Tuning a minibinder against a winged helix regulator

The target is a winged helix-turn-helix transcriptional regulator from a Geminicoccaceae bacterium, possibly just one domain of it. The site is mostly helical, with some strand and loop at its edge, and mixes charged side chains with nonpolar patches.

Target sequence: MSRLLDLEHFVPFRLNRLAGEISRRLSFVYGERFGIDIPQWRVIVTLGDGRNARAQDIANHTRMHKSSVSRAVSRLIARGLVERSSNDLDRREAPLQLTAEGERIFAELAPVVLDFEQCFLEGLEIGDRRSLQLLLDRLERKLGIGDT

The 94-residue starting binder: GREEELRVMSPDLRRVVGLYAMSRVTYLRRYLQLIEDPEERERLIAEVFRRMRKRLVKIIRRFMPDAAPELIERLADVTVELSEEEVDRMLRAQ

Folding the sequences together gives this model.
Amino acid sequence: MSRLLDLEHFVPFRLNRLAGEISRRLSFVYGERFGIDIPQWRVIVTLGDGRNARAQDIANHTRMHKSSVSRAVSRLIARGLVERSSNDLDRREAPLQLTAEGERIFAELAPVVLDFEQCFLEGLEIGDRRSLQLLLDRLERKLGIGDT
Amino acid sequence: GREEELRVMSPDLRRVVGLYAMSRVTYLRRYLQLIEDPEERERLIAEVFRRMRKRLVKIIRRFMPDAAPELIERLADVTVELSEEEVDRMLRAQ
């Protein structure tokens, strides 16, 4: 008994490794063309999904550390892709939104990332794709995520 | 016609709106194949277009902040209507 866990069959490890590899590969798609990194991508897609969100809400939604979100938001504001809403009481608490240029970037990204997903799932039969979605839905419900 | 109504939008805005709408139709094309239950398919379609409409209103208002709210809502409605027709055509071809 040289190991306490068999990582090859430990679902939390496998999902984390898989998600990390997918995220890395997807980042080549948007990174080369648009010059954004993984934290910036996650902020953009969260706001592009229709959320006017504070940095704290983005961190909670994406499961990112607050410092990573703060750095990504600062860089996106500096690039003119993200802005704070007209809340003049406390700028750190002001909801964030995409600028017109941020909306343009998100719109250009959407078909590219959908194409990546299509290619990623290529080779899985339709029944397997259905099973994958069903299992993900069930796990997310168990964990209380995906109910927004 | 309806497509002429969209020409009040700048070329940049038309491109942004068009790409966003196309991404939603593409999502439906791919994801509806995974759903066997007709009622679940109808619920997904309705939810996607409901969220799409809300998002389009926000996008259009950002590019056209001085436009009358009624015009912004109409532009979103036209875009959704055209997208609904595209999904309908897609479903009939299957």
């Amino acid at each position: 008994m040289s190991r306490l866990l068999d990582l090859e069959h430990f679902v939390p490890f496998r999902l984390n490794r898989l998600a990390g590899e997918i995220s890395r590969r997807l980042s080549f798609v948007y990174g080369e063309r648009f010059g954004i990194d993984i934290p910036q991508w996650r902020v953009i897609v969260t706001l592009g999904d229709g959320r006017n969100a504070r940095a704290q809400d983005i961190a909670n939604h994406t499961r990112m550390h607050k410092s990573s979100v703060s750095r990504a938001v600062s860089r996106l504001i500096a690039r003119g892709l993200v802005e704070r809403s007209s809340n003049d009481l406390d700028r750190r608490e002001a909801p964030l939104q995409l600028t017109a240029e941020g909306e343009r970037i998100f719109a250009e990204l959407a078909p590219v990332v959908l194409d990546f997903e299509q290619c990623f799932l290529e080779g899985l039969e339709i029944g397997d794709r259905r099973s994958l979605q069903l299992l993900l839905d069930r796990l997310e419900r168990k964990l209380g995520i995906g109910d927004t | 016609g309806r497509e002429e109504e969209l020409r009040v939008m700048s070329p940049d805005l038309r491109r942004v709106v068009g790409l966003y709408a196309m991404s939603r139709v593409t999502y439906l094309r791919r994801y509806l194949q995974l759903i066997e239950d007709p009622e679940e398919r109808e619920r997904l379609i309705a939810e996607v277009f409901r969220r799409m409409r809300k998002r389009l209103v926000k996008i259009i208002r950002r590019f056209m902040p001085d436009a009358a709210p009624e015009l912004i809502e109409r532009l979103a409605d036209v875009t959704v209507e055209l997208s609904e027709e595209e999904v309908d055509r897609m479903l009939r071809a299957q």

Every structure and binding verdict here comes from computation, not measurement. Each trial mutates the parent, meaning the best design so far, and is compared with it. Mutated residues are always the binder's, and the partners they contact are the target's.

Is L34→T + R62→H an upgrade? L34, in the binder's second helix, packs against I126, R129, R130 and Q133. R62, in its third, lies along Q97, T99 and A100, hydrogen bonds to Q97 and the L98 backbone, and forms a salt bridge with E103.

Prediction: No, a large downgrade. The variant has no reliable modelled pose. Shortening two well-connected side chains plausibly costs too much, but neither can be blamed alone.

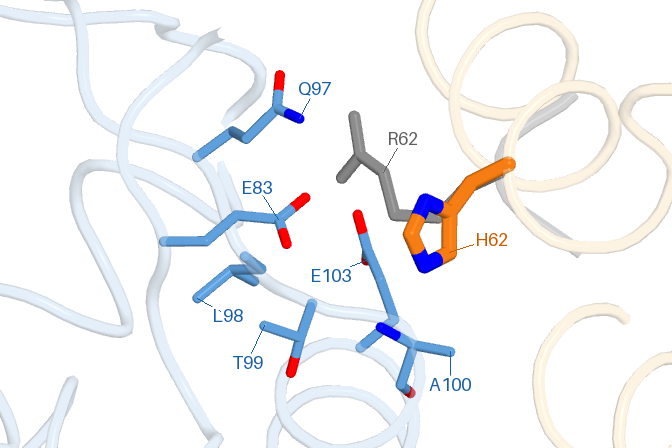
R62→H overlaid on the parent's pose near target Q97 to A100 and E103, with the old side chain gray, the new one orange and target residues blue. The close-ups each come from a single predicted structure, whose polar contacts are dashed; only those that persist from model to model count as bonds in the text.

Is L19→K better, worse or the same? L19, in the second helix, rests against A107 and E108.

Prediction: Worse. Lysine keeps both partners and adds a salt bridge to E108, while binder V16 loses A107. The spot beside that alanine probably suits leucine better than a charge that is costly to pull out of water.

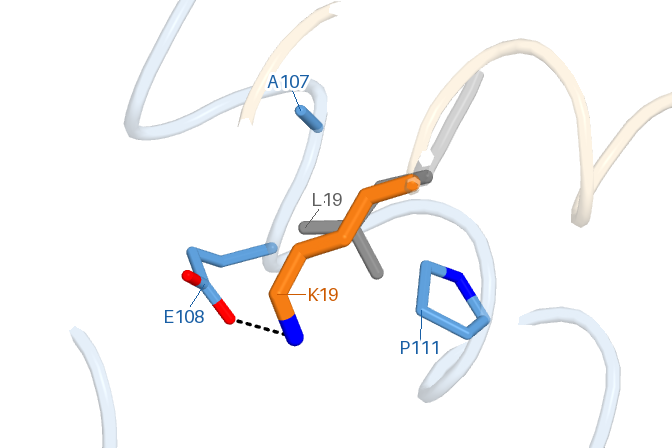
L19→K with target A107, E108 and P111.

Is D12→Y + L34→F worth synthesizing for tighter binding? D12, early in the second helix, forms a salt bridge with R104, and L34 sits against the helix bearing R130.

Prediction: No, it probably binds far worse. No trustworthy pose emerges. The lost charge pair or the bulk of either ring could be responsible.

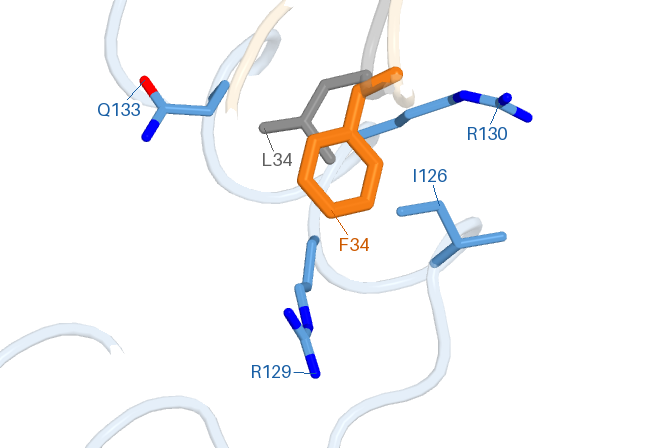
L34→F overlaid on the parent's pose, with target I126, R129, R130 and Q133.

What does R15→Y do to affinity? R15, in the second helix, makes a salt bridge with E108.

Prediction: It raises it. Tyrosine both hydrogen bonds to E108 and packs against it. A ring covering the glutamate may be worth more than an exposed, flexible ion pair. This variant becomes the parent.

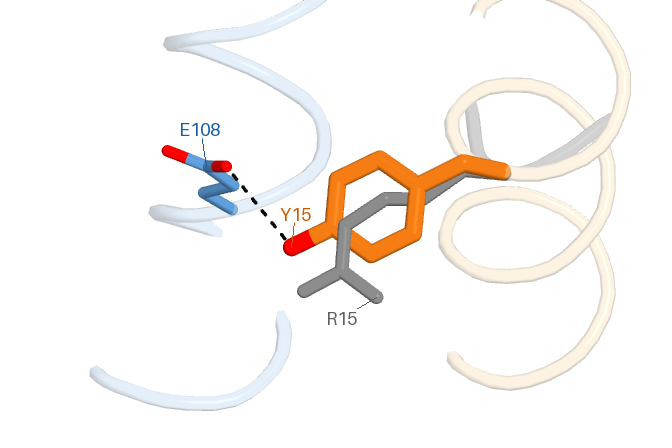
R15→Y with target E108.

How does L34→I compare with the parent? The leucine touches I126, R129, R130 and Q133.

Prediction: It matches the parent closely. Isoleucine lets go of I126 but holds the rest, and binder Q33 loses its backbone hydrogen bond to R130. A greasy side chain of the same size seems adequate here. The parent keeps L34.

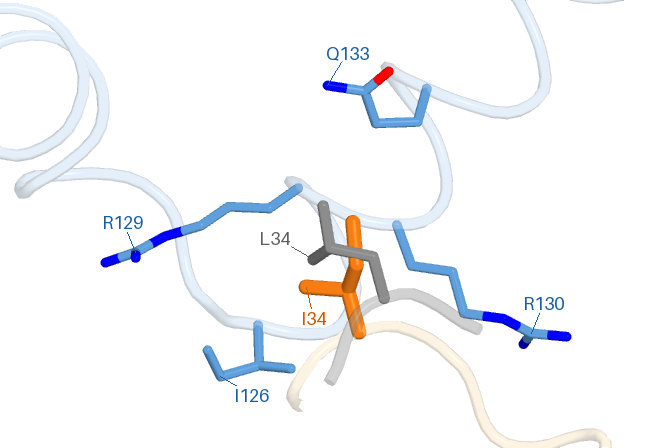
L34→I with target I126, R129, R130 and Q133.

Is D12→E + L19→K an upgrade? In this parent, D12 has no consistent partner, and L19 still lies against A107 and E108.

Prediction: No, a large downgrade. E12 lands near the like-charged E101, and K19 touches only A107. Lysine was already unfavorable alone, so it is the likelier culprit, though the repulsion may add to the loss.

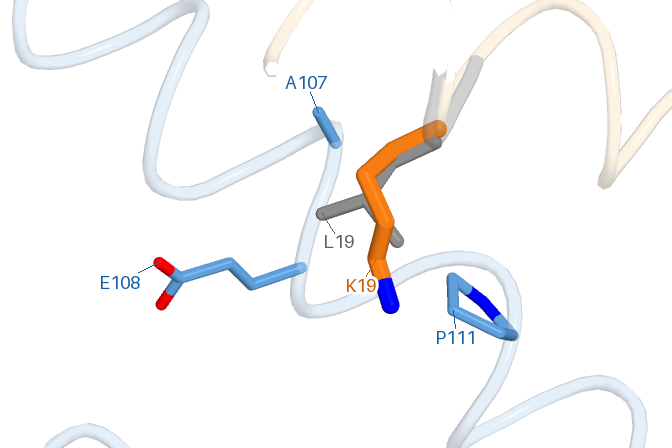
L19→K with target A107, E108 and P111.

Is D12→E + P69→E better, worse or the same? Neither D12 nor P69, in the fourth helix, makes steady contact with the target.

Prediction: The same. E69 finds no partner either, and E12 again approaches E101. That suggests the repulsion is mild and points further to K19 in the previous trial. Neither mutation is kept.

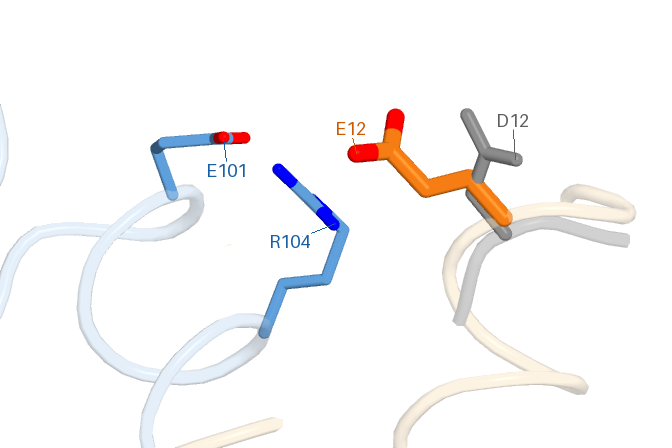
D12→E with target E101 and R104.

Is L34→F + E36→V worth synthesizing? L34 packs along the stretch from I126 to Q133, and E36, in the following loop, lies against R130 and forms a salt bridge with it.

Prediction: No, it probably binds far worse. Phenylalanine keeps I126, R129 and R130 but loses Q133, and valine makes no lasting contact. Both variants with F34 fare badly, but each carries a second mutation, so the ring is only a suspect.

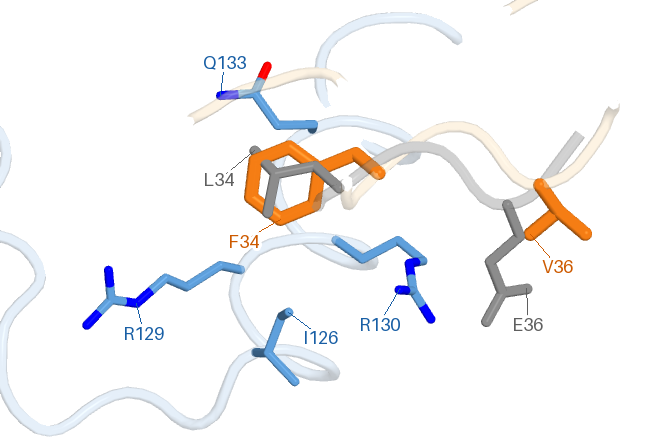
L34→F + E36→V with target I126, R129, R130 and Q133.

What does K58→Q do to affinity? K58, in the third helix, hydrogen bonds to the backbone of G50 in a target loop.

Prediction: It raises it. Glutamine only grazes G50 and N52, so the contacts don't explain the gain. Removing a positive charge near the target's R51 might help. This is the new parent.

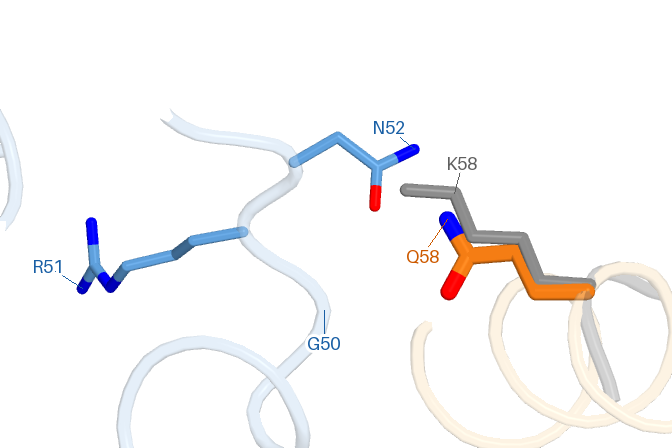
K58→Q with target G50, R51 and N52.

How does R55→L + R62→K compare with the parent? R55, in the third helix, packs against G48 and G50, hydrogen bonds to the G48 backbone and forms a salt bridge with E103. R62 spans Q97 to A100 and touches E103.

Prediction: It falls short. L55 merely rests on D49. K62 keeps the L98 backbone bond and pairs with E103, but gives up Q97, T99 and A100. Arginine's reach and broad hydrogen-bonding tip probably suit this polar edge, though the two losses can't be separated.

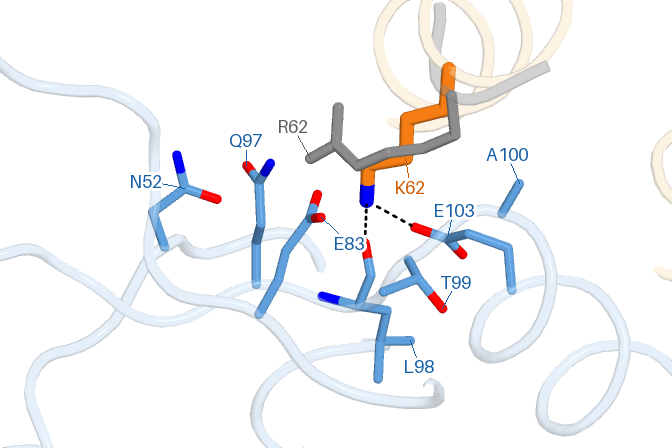
R62→K with target N52, E83, Q97 to A100 and E103.

Is Y15→H + L19→Y an upgrade? Y15 packs on and hydrogen bonds to E108, with L19 nearby against A107 and E108.

Prediction: No, a large downgrade. Histidine preserves both interactions, while Y19 trades E108 for P111. Binder Y20 loses F106, and binder R62 slips off T99 and A100. A bulky ring at 19 may shift the fit, but histidine could share the blame.

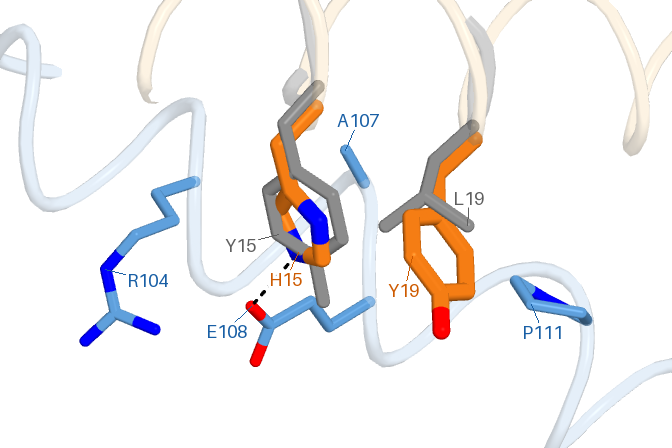
Y15→H + L19→Y with target R104, A107, E108 and P111.

Is D12→E alone better, worse or the same? In the current parent, D12 forms a salt bridge with R104.

Prediction: The same. Glutamate gives up that bridge and sits near E101, so the ion pair appears to contribute little. D12 stays.

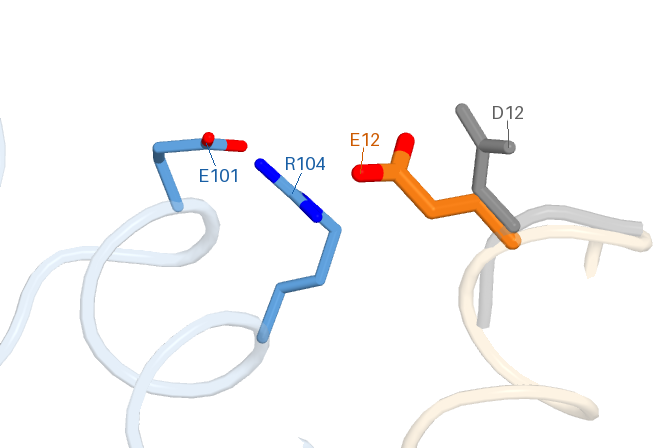
D12→E with target E101 and R104.

Is I59→L worth synthesizing? I59, in the third helix, packs against E103.

Prediction: No, it probably binds worse. Leucine still touches E103, and binder R62 loses T99, but that also happens with the harmless D12→E. The contacts offer no clear explanation; isoleucine's branching may simply fit better.

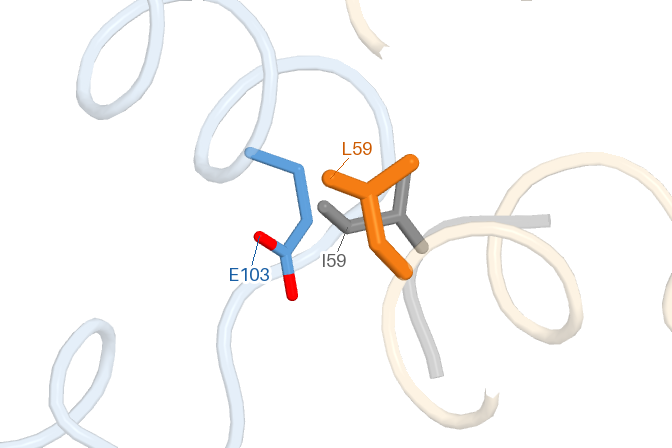
I59→L with target E103.

What does Y27→V + R30→N do to affinity? Both sit in the second helix. Y27 only brushes L114, while R30 packs against L114 and Q118 and hydrogen bonds to the former's backbone and to Q118.

Prediction: It raises it. V27 now packs on L114, and N30 keeps only its packing with Q118. Binder V16, Y31 and Q33 gain packing with E103, E117 and I126 respectively, though binder L34 loses I126. Smaller side chains may let the helix settle closer, but neither earns the credit alone. Both are carried forward.

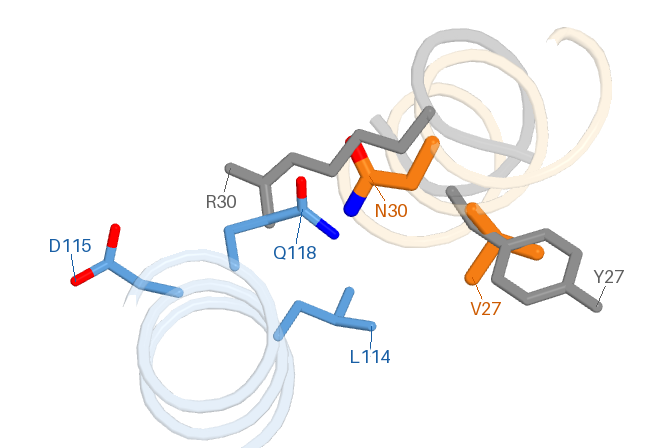
Y27→V + R30→N with target L114, D115 and Q118.

How does E36→Y + F63→I compare with the parent? E36 packs on R130 and forms a salt bridge with it, and F63, in the third helix, rests on A100.

Prediction: It matches the parent closely. Tyrosine packs on and hydrogen bonds to R130, and isoleucine still covers A100. Each appears to take over its predecessor's job, and neither is kept.

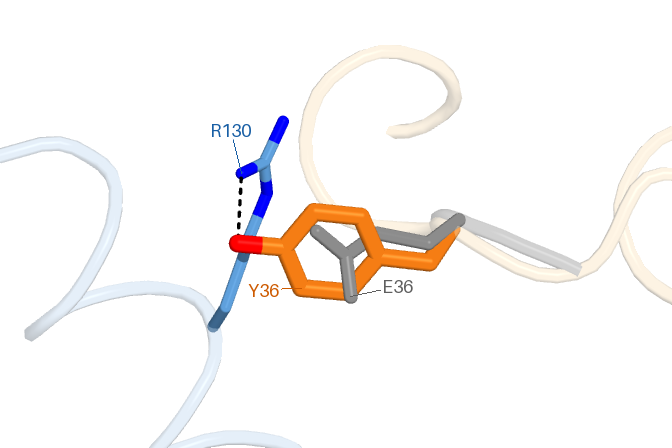
E36→Y with target R130.

The best design overall carries R15→Y + Y27→V + R30→N + K58→Q. It is predicted to bind far better than the start, with a confidently modelled interface.

Final sequence: GREEELRVMSPDLRYVVGLYAMSRVTVLRNYLQLIEDPEERERLIAEVFRRMRKRLVQIIRRFMPDAAPELIERLADVTVELSEEEVDRMLRAQ

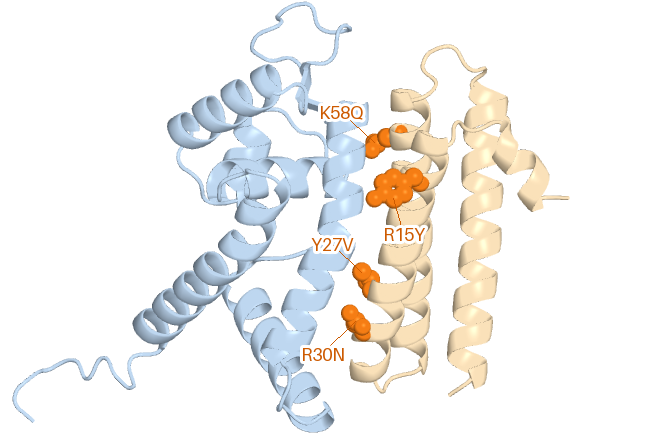
The final complex, with the target pale blue, the binder pale orange and side chains that differ from the start as orange spheres.

So what does this target want? Along the binder's second helix, the predictions favor tyrosine at 15 against target E108, leucine at 19 against A107, the compact V27 and N30 together by L114 and Q118, and leucine or isoleucine at 34 beside R130. Position 36 seems to need a side chain that engages R130, whether glutamate or tyrosine. Along the third helix, they favor arginines at 55 and 62 for the polar edge around target G48, Q97 and E103, glutamine over lysine at 58, isoleucine at 59 and a nonpolar residue at 63. Position 12 accepts either acid.

The predictions argue against lysine at 19, leucine at 59 and replacing both of those arginines. Less certainly, they discourage rings at 19 or 34. Chasing salt bridges is a poor guide here: adding one at 19 accompanies weaker predicted binding, while trading one for packing and a hydrogen bond at 15 strengthens it.